Mutating a minibinder against a Mut7-C RNase domain-containing protein

Target, from Methanomicrobiales: MPDRLSESRFICDRMFGALCRFLRLLGYDTLNANDLTPGNPKEDSILLIIAKKEDRILLTRDAELARRDPNRVFYLVSERLEDQIRTLIIAGYIKPNLRLTRCSLCNHLLAPASDEALSEFLRENPSIIFNSSPDEEKITWCRNCRKIYWEGSHTRKMREQIHQIYLLGEEGRTSA

Starting binder, 80 residues: MSLRDWLEILDREQEILKNLFEAVRIFAEADSRSRRRVLREIFAGYGFDYDYDERTGILTVTVSNLSPGGRPRTFTFRFQ

This is the structural model for those sequences.
Amino acid sequence: MPDRLSESRFICDRMFGALCRFLRLLGYDTLNANDLTPGNPKEDSILLIIAKKEDRILLTRDAELARRDPNRVFYLVSERLEDQIRTLIIAGYIKPNLRLTRCSLCNHLLAPASDEALSEFLRENPSIIFNSSPDEEKITWCRNCRKIYWEGSHTRKMREQIHQIYLLGEEGRTSA
Amino acid sequence: MSLRDWLEILDREQEILKNLFEAVRIFAEADSRSRRRVLREIFAGYGFDYDYDERTGILTVTVSNLSPGGRPRTFTFRFQ
């Protein structure tokens, strides 16, 4: 199991695109095989090399690969994202906290919705002074993708659902 | 609502916000005579409600569909 004080880092094989995005939303540094080894037939070997070099856990549907290096490779059988997230929580690799600190599309850390977060937009448009709506709680953005993330009532519902996914998993284990 | 559904909602929100700031950039670059056309054609084309006070230079944009089932959100831009 990973050290409680150190944050887990991942590589998702190409079958786990949605899981990769969600791990980033939870705040975990996660690479996608599609960005690392597009179309390379030696993908598994390349991913293992990167995982070892960068101290990452490789998430895969390849049970044989996981058996070869069980300390580095974690086997996930379910196709359901909820089950994948629950499994990683129970295994102790992640916490059920939606941190929204990383871009789901490119893994870069998000900048807060301060003047700095919009400063590149404002530098390109110096005649604009932006004031957020009084109903806005938090806006962040990815400097690499230039995508904007907004936190509000929907992200509170999302946090509740993630917590329920974990709780339902614990109830099922207790009942069994 | 699945976790995959939340990813789609976030993608939609990101697209709406991208369109908002692009529309604001086009508005900022337009001359005073073109600005009314930009509001009518571009902002309305994206489904944004707007109010522009030429005297103060304040543009208020209301996005009614930013979050599914959410209340309208208002963004305020001041032009110098």
């Amino acid at each position: 199991m990973p050290d409680r004080l150190s944050e887990s880092r991942f590589i998702c094989d190409r079958m786990f695109g949605a899981l990769c995005r969600f791990l980033r939303l939870l705040g975990y540094d996660t690479l996608n095989a599609n960005d690392l080894t597009p179309g390379n037939p030696k993908e598994d070997s390349i991913l293992l090399i990167i995982a070892k070099k960068e101290d990452r856990i490789l998430l895969t549907r390849d049970a044989e690969l996981a058996r070869r290096d069980p300390n580095r490779v974690f086997y996930l059988v379910s196709e359901r994202l909820e089950d994948q997230i629950r499994t990683l929580i129970i295994a102790g690799y992640i916490k059920p906290n939606l941190r929204l600190t990383r871009c789901s599309l490119c893994n870069h850390l998000l900048a807060p919705a301060s003047d700095e977060a919009l400063s590149e937009f404002l530098r390109e448009n110096p005649s604009i002074i932006f004031n957020s709506s009084p109903d806005e709680e938090k806006i962040t953005w990815c400097r690499n993708c230039r995508k904007i993330y907004w936190e509000g009532s929907h992200t509170r519902k999302m946090r509740e659902q993630i917590h329920q996914i974990y709780l339902l998993g614990e109830e099922g284990r207790t009942s069994a | 609502m699945s976790l995959r559904d939340w990813l789609e909602i976030l993608d939609r929100e990101q697209e709406i916000l991208k369109n908002l700031f692009e529309a604001v950039r086009i508005f900022a670059e337009a001359d005073s005579r073109s600005r009314r056309r930009v509001l009518r054609e571009i902002f309305a084309g994206y489904g944004f409600d707007y109010d522009y006070d030429e005297r103060t230079g304040i543009l208020t944009v209301t996005v009614s569909n930013l979050s599914p089932g959410g209340r309208p959100r208002t963004f305020t831009f001041r032009f110098q």

The binder's first helix ran from a pocket around target Phe22 and Leu81, past His154, to a hydrophobic patch around Phe121 and Ile148. Its third strand paired with the target loop spanning Ser127 to Asn131. All structures and binding effects here were computed, and none were measured.

Each mutant was compared with the current lead, initially the starting binder. Mutated residues are always the binder's, and their contact partners are the target's.

The first mutant changed Trp6 to Thr and Phe21 to Ser. Trp6 had lain against His154, Lys157 and Met158, and Phe21 against Phe121, Phe130 and Ile148. It ranked worse. Of those partners only Met158 and Phe121 remained, suggesting too much lost packing.

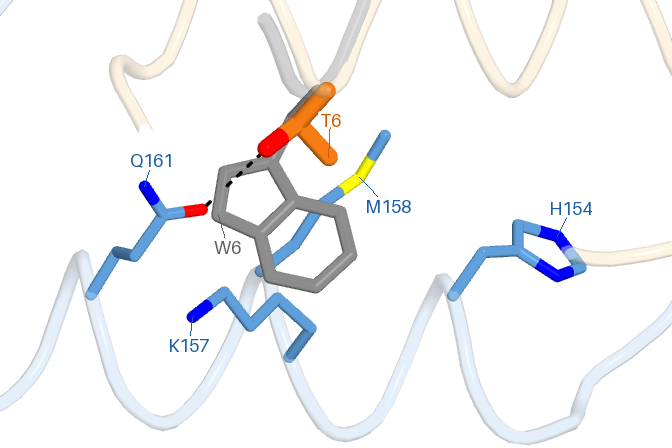
Trp6 to Thr near target His154, Met158 and Gln161, with the old side chain gray, the new orange and target residues blue. These views use one predicted model apiece and draw its polar contacts as dashes; a bond that most other predictions lack is treated as absent in the text.

Next came Asp11 to Glu, Leu66 to Val and Arg78 to Val. The originals had respectively paired with Arg21, touched Trp150 and bonded to Ile129's backbone. Predicted binding weakened. Glu11 kept the salt bridge, but the other two interactions disappeared, a plausible cause.

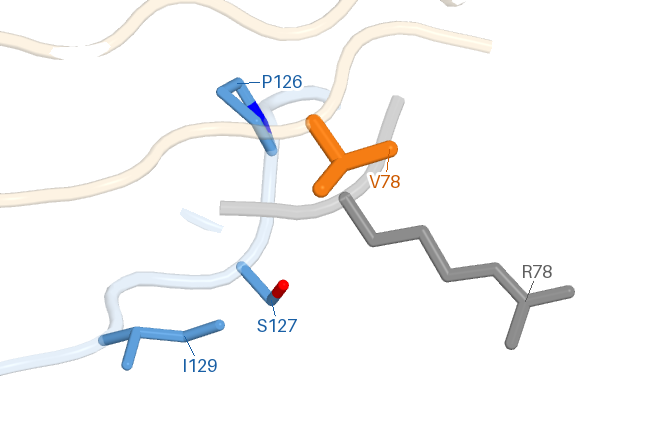
Arg78 to Val near target Pro126, Ser127 and Ile129.

Trp6 to Asp, Glu13 to Gln and Lys18 to Glu replaced two neighbors of His154 and a lysine without a steady partner. The mutant ranked better and became the current lead. Asp6 hydrogen-bonded to His154 and Gln161, Gln13 met Trp150, and Glu18 formed a salt bridge with Lys147. Better polar and charge matching probably helped, though no mutation was isolated.

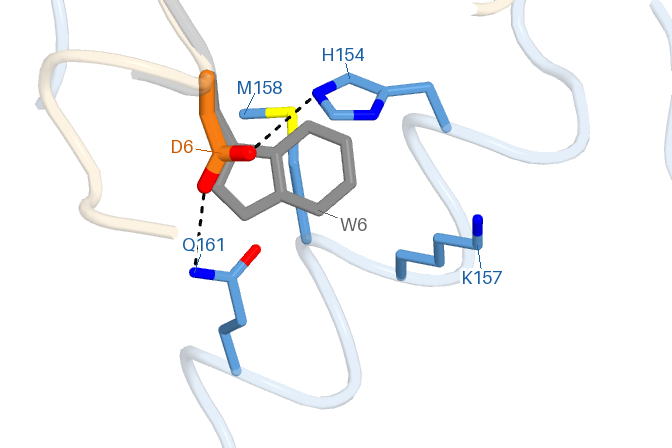
Trp6 to Asp near target His154, Lys157 and Gln161.

Leu7 to Phe, Ile9 to Leu, Phe21 to Leu and Glu29 to Asp altered contacts with Phe22, His154, the hydrophobic patch and Arg123, respectively. This set ranked far worse. The binder could not be placed reliably, so no contacts explained the result.

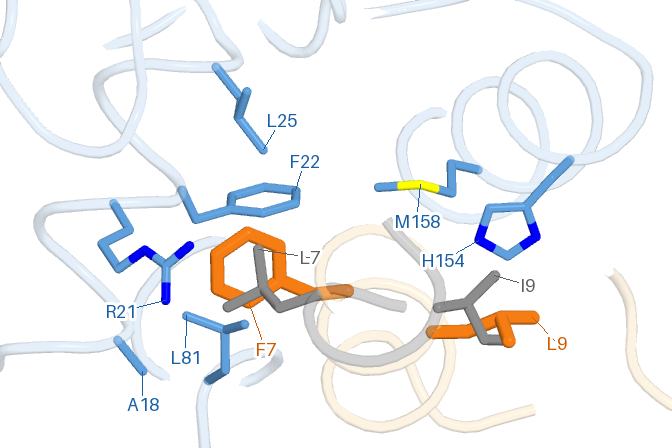
Leu7 to Phe and Ile9 to Leu near target Ala18, Phe22 and His154.

Another mutant combined Asp6 to Asn, Leu7 to Ile, Glu29 to Asp and Phe77 to Met, whose old partners included His154, Ala18, Arg123 and Ile128. It was predicted to destabilize the complex. Ile7 no longer reached Ala18, and the shorter Asp29 lost its salt bridge; either may have mattered.

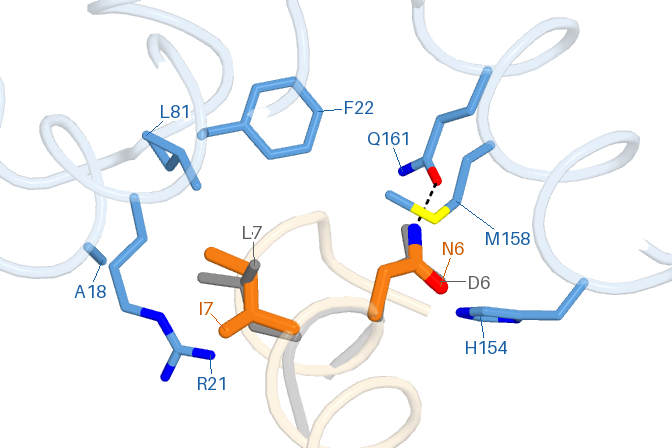
Asp6 to Asn and Leu7 to Ile near target Ala18, Phe22 and His154.

Asp11 to Arg, Gln14 to Tyr and Leu17 to Tyr changed residues facing Arg21, Tyr149 and Ile148. The mutant was predicted to bind far worse, and its placement was uncertain. Repulsion between the new arginine and target Arg21 was one possible reason.

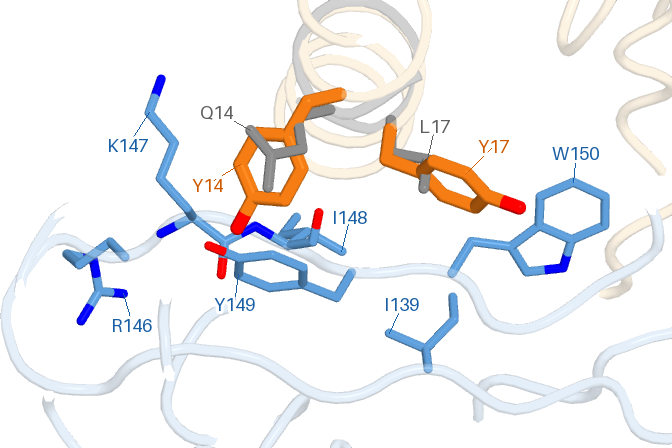
Gln14 to Tyr and Leu17 to Tyr, laid onto the earlier design's pose, near target Lys147, Ile148 and Tyr149.

Asp6 to Gln, Arg25 to Ile, Glu29 to Gly and Leu66 to Arg affected contacts with His154, Leu122, Arg123 and Trp150. Together they ranked far worse. Of these contacts only that with Leu122 survived, and glycine may also have loosened the helix.

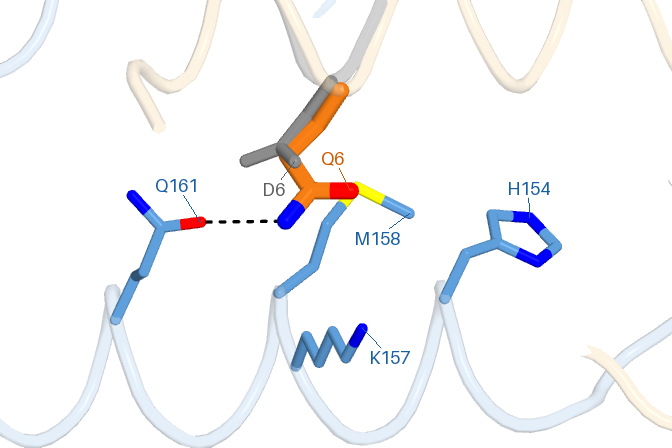
Asp6 to Gln near target His154, Met158 and Gln161.

Arg25 to Phe came with Ser67 to His, Arg71 to Thr and Thr76 to His. Arg25 had touched Leu122, Ser67 had bonded to Ser153 and Thr76 to Ile129's backbone, while Arg71 lacked a steady partner. Weaker binding was predicted. Although His67 gained contacts, His76 lost the backbone bond and binder Phe77 left Ile128, pointing to disturbed strand pairing.

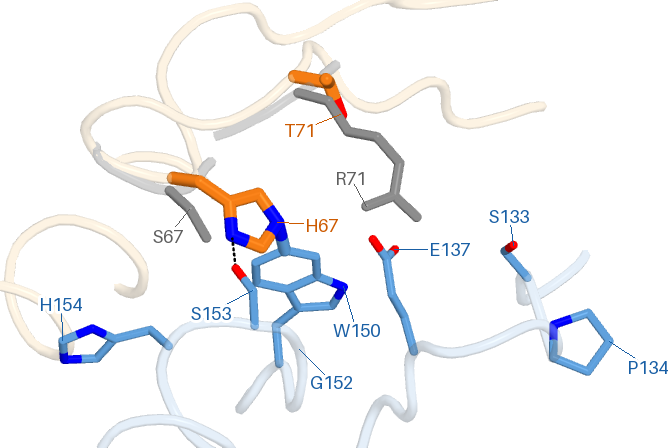
Ser67 to His and Arg71 to Thr near target Trp150, Gly152 and Ser153.

Glu18 to Gln, Ser67 to Asp and Arg73 to Glu replaced the partners of Lys147, Ser153 and Glu137. The ranking was essentially unchanged. Asp67 still bonded to Ser153, but the salt bridges vanished and Glu73 sat near the like-charged Glu137. The contacts did not explain this tolerance.

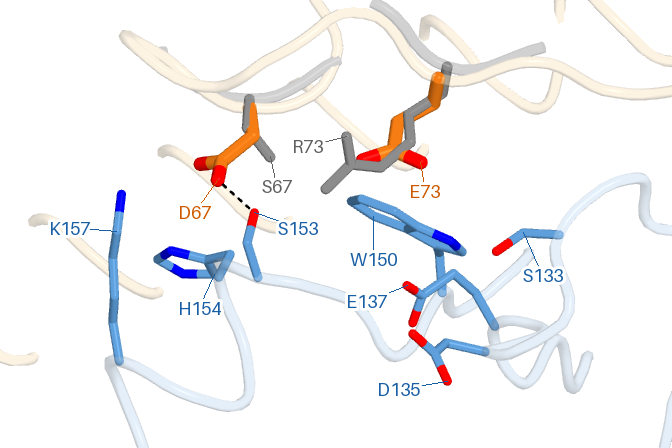
Arg73 to Glu and Ser67 to Asp near target Glu137, Trp150 and Ser153.

Gln14 to Met, Glu29 to Lys, Ser67 to Asp and Arg71 to Asn followed. Gln14 had touched Lys147 and Tyr149, Glu29 had paired with Arg123, and Ser67 with Ser153. Predicted to bind more tightly, this mutant became the current lead. Met14 additionally reached Leu105, Lys29 paired with Glu124, and Asp67 leaned on Trp150, while Asn71 stayed free. Broader packing may have accounted for the gain.

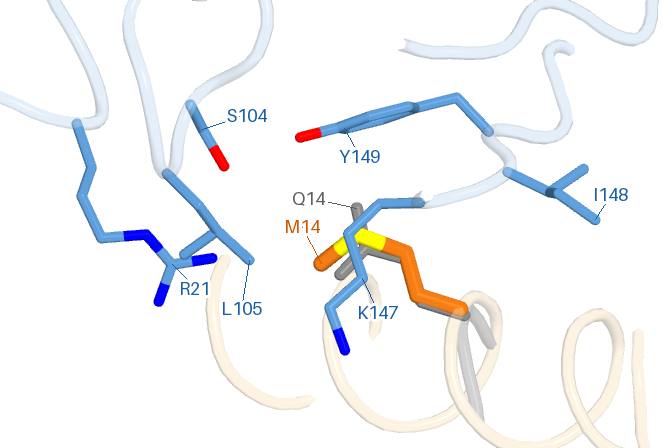
Gln14 to Met near target Leu105, Lys147 and Tyr149.

Leu3 to Val, Glu18 to Leu and Phe21 to Trp changed residues in the Phe22 pocket, opposite Lys147 and on the hydrophobic patch. The result ranked worse. Trp21 spread across more surface, but Val3 lost Gln161, Ile162 and Ile165, and Leu18 could not form a salt bridge. Those losses perhaps dominated.

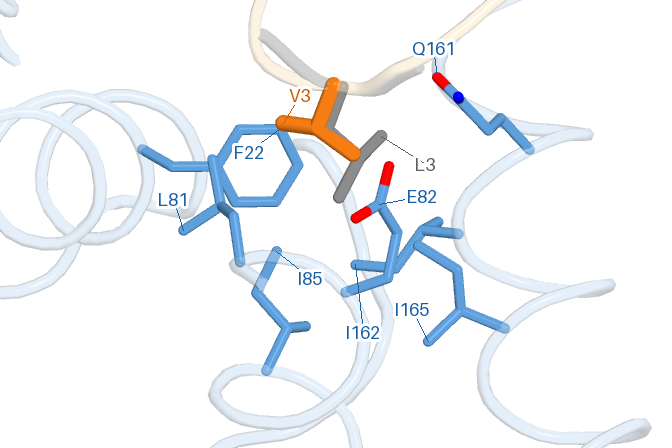
Leu3 to Val near target Phe22, Leu81, Ile162 and Ile165.

Asp6 to Gln, Arg25 to Phe, Asp67 to Glu and Arg78 to Phe replaced partners of His154, Leu122, Ser153 and Ile129. They were predicted to destabilize the complex. Most contacts persisted, leaving Phe78's lost backbone bond and the missing charge at position 6 as possible causes.

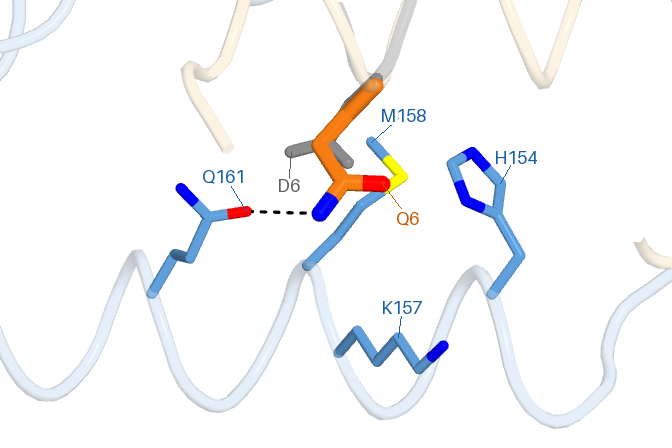
Asp6 to Gln near target His154, Lys157 and Gln161.

Leu10 to Met, Phe21 to Trp and Val24 to Glu came next. Leu10 had touched target Leu25, Phe21 had covered the patch, and Val24 had grazed Leu122 and Ile128. Predicted binding was worse. Met10 gained neighbors, but Trp21 left Leu118, Phe121 and Phe130, and Glu24 found no partner. A larger ring and a nearby charge may have suited the patch poorly.

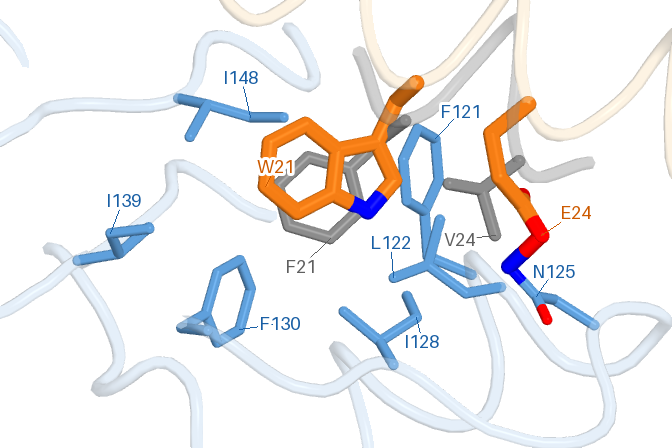
Phe21 to Trp and Val24 to Glu near target Phe121, Leu122 and Ile128.

Met1 to Trp, Phe21 to Trp, Leu66 to Val and Thr76 to Arg involved contacts with Gln161, the patch, Trp150 and Asn131. This mutant ranked worse. Those contacts all remained, Trp1 added His154 and Trp21 added Leu122, so the interface offered no clear explanation.

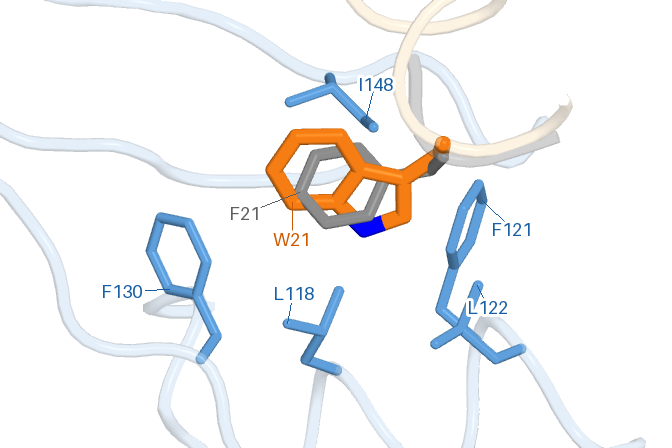
Phe21 to Trp near target Leu118, Phe121, Phe130 and Ile148.

Asp11 to Tyr, Leu17 to Ala and Lys29 to Gln replaced the charged partners of Arg21 and Glu124 and a leucine against Ile148 and Trp150. The mutant was predicted to bind far more weakly. Tyr11 hydrogen-bonded to Arg21 and Ser104, and Ala17 kept its neighbors, but the lost salt bridges and reduced hydrophobic bulk were probably costly.

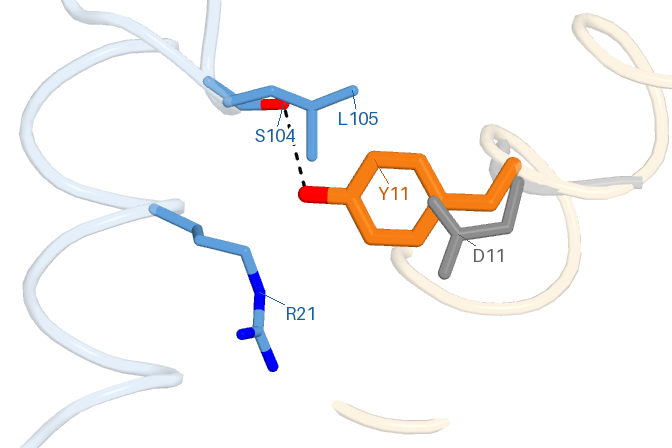
Asp11 to Tyr near target Arg21, Ser104 and Leu105.

Pro68 to Ser and Gly69 to Asp changed loop residues that had made no lasting contact. The pair was predicted to stabilize the complex and entered the current lead. Ser68 hydrogen-bonded to His154, Asp69 rested against Ser153, and binder Asp67 gained a bond to Trp150. These additions apparently outweighed having both aspartates near target Glu137.

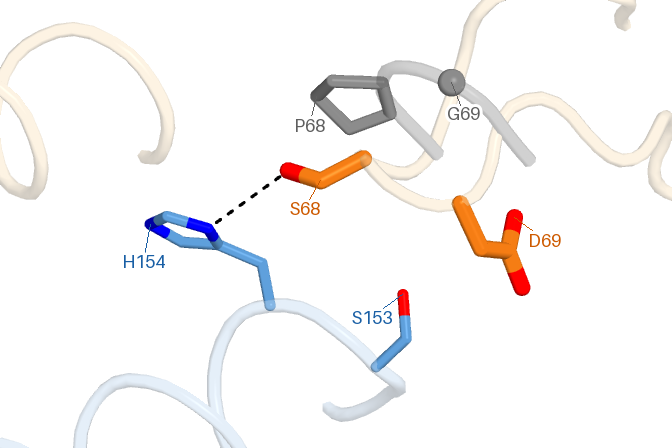
Pro68 to Ser and Gly69 to Asp near target Ser153 and His154.

This design was the best overall and ranked far better than the start, with a confidently predicted interface. It carried Asp6, Gln13, Met14, Glu18, Lys29, Asp67, Ser68, Asp69 and Asn71.

Final binder: MSLRDDLEILDRQMEILENLFEAVRIFAKADSRSRRRVLREIFAGYGFDYDYDERTGILTVTVSNLDSDGNPRTFTFRFQ

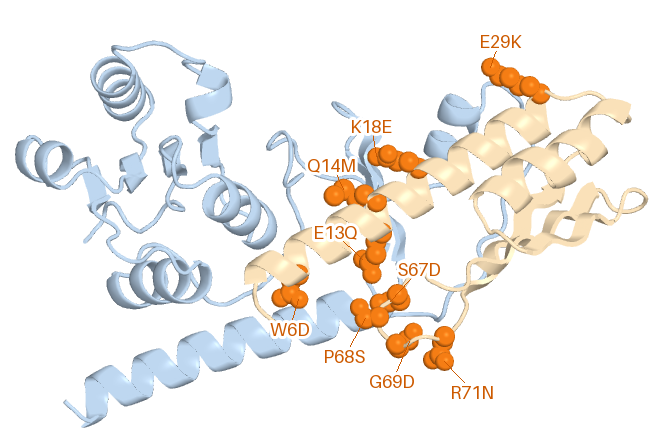
The whole final complex, with the target pale blue, the binder pale orange and side chains that differ from the start as orange spheres.

The predictions favored a binder helix with hydrophobic anchors: Leu3 and Leu7 around target Phe22, Met14 reaching Leu105, Leu17 against Ile148, and Phe21 on the patch. They favored acids beside these, with Asp6 near target His154 and Lys157, Asp11 opposite Arg21 and, less decisively, Glu18 opposite Lys147. Beyond the helix, they favored Leu66 against target Trp150, small polar residues at binder positions 67 to 69 facing Ser153 and His154, and a strand that kept backbone pairing near Ile129.

Because mutations came in groups, the cautions were also inferences. The predictions argued against shrinking binder Leu3 or Leu17, replacing Asp11 or Leu66, exchanging Asp6 for an amide, and making Phe21 either smaller or larger.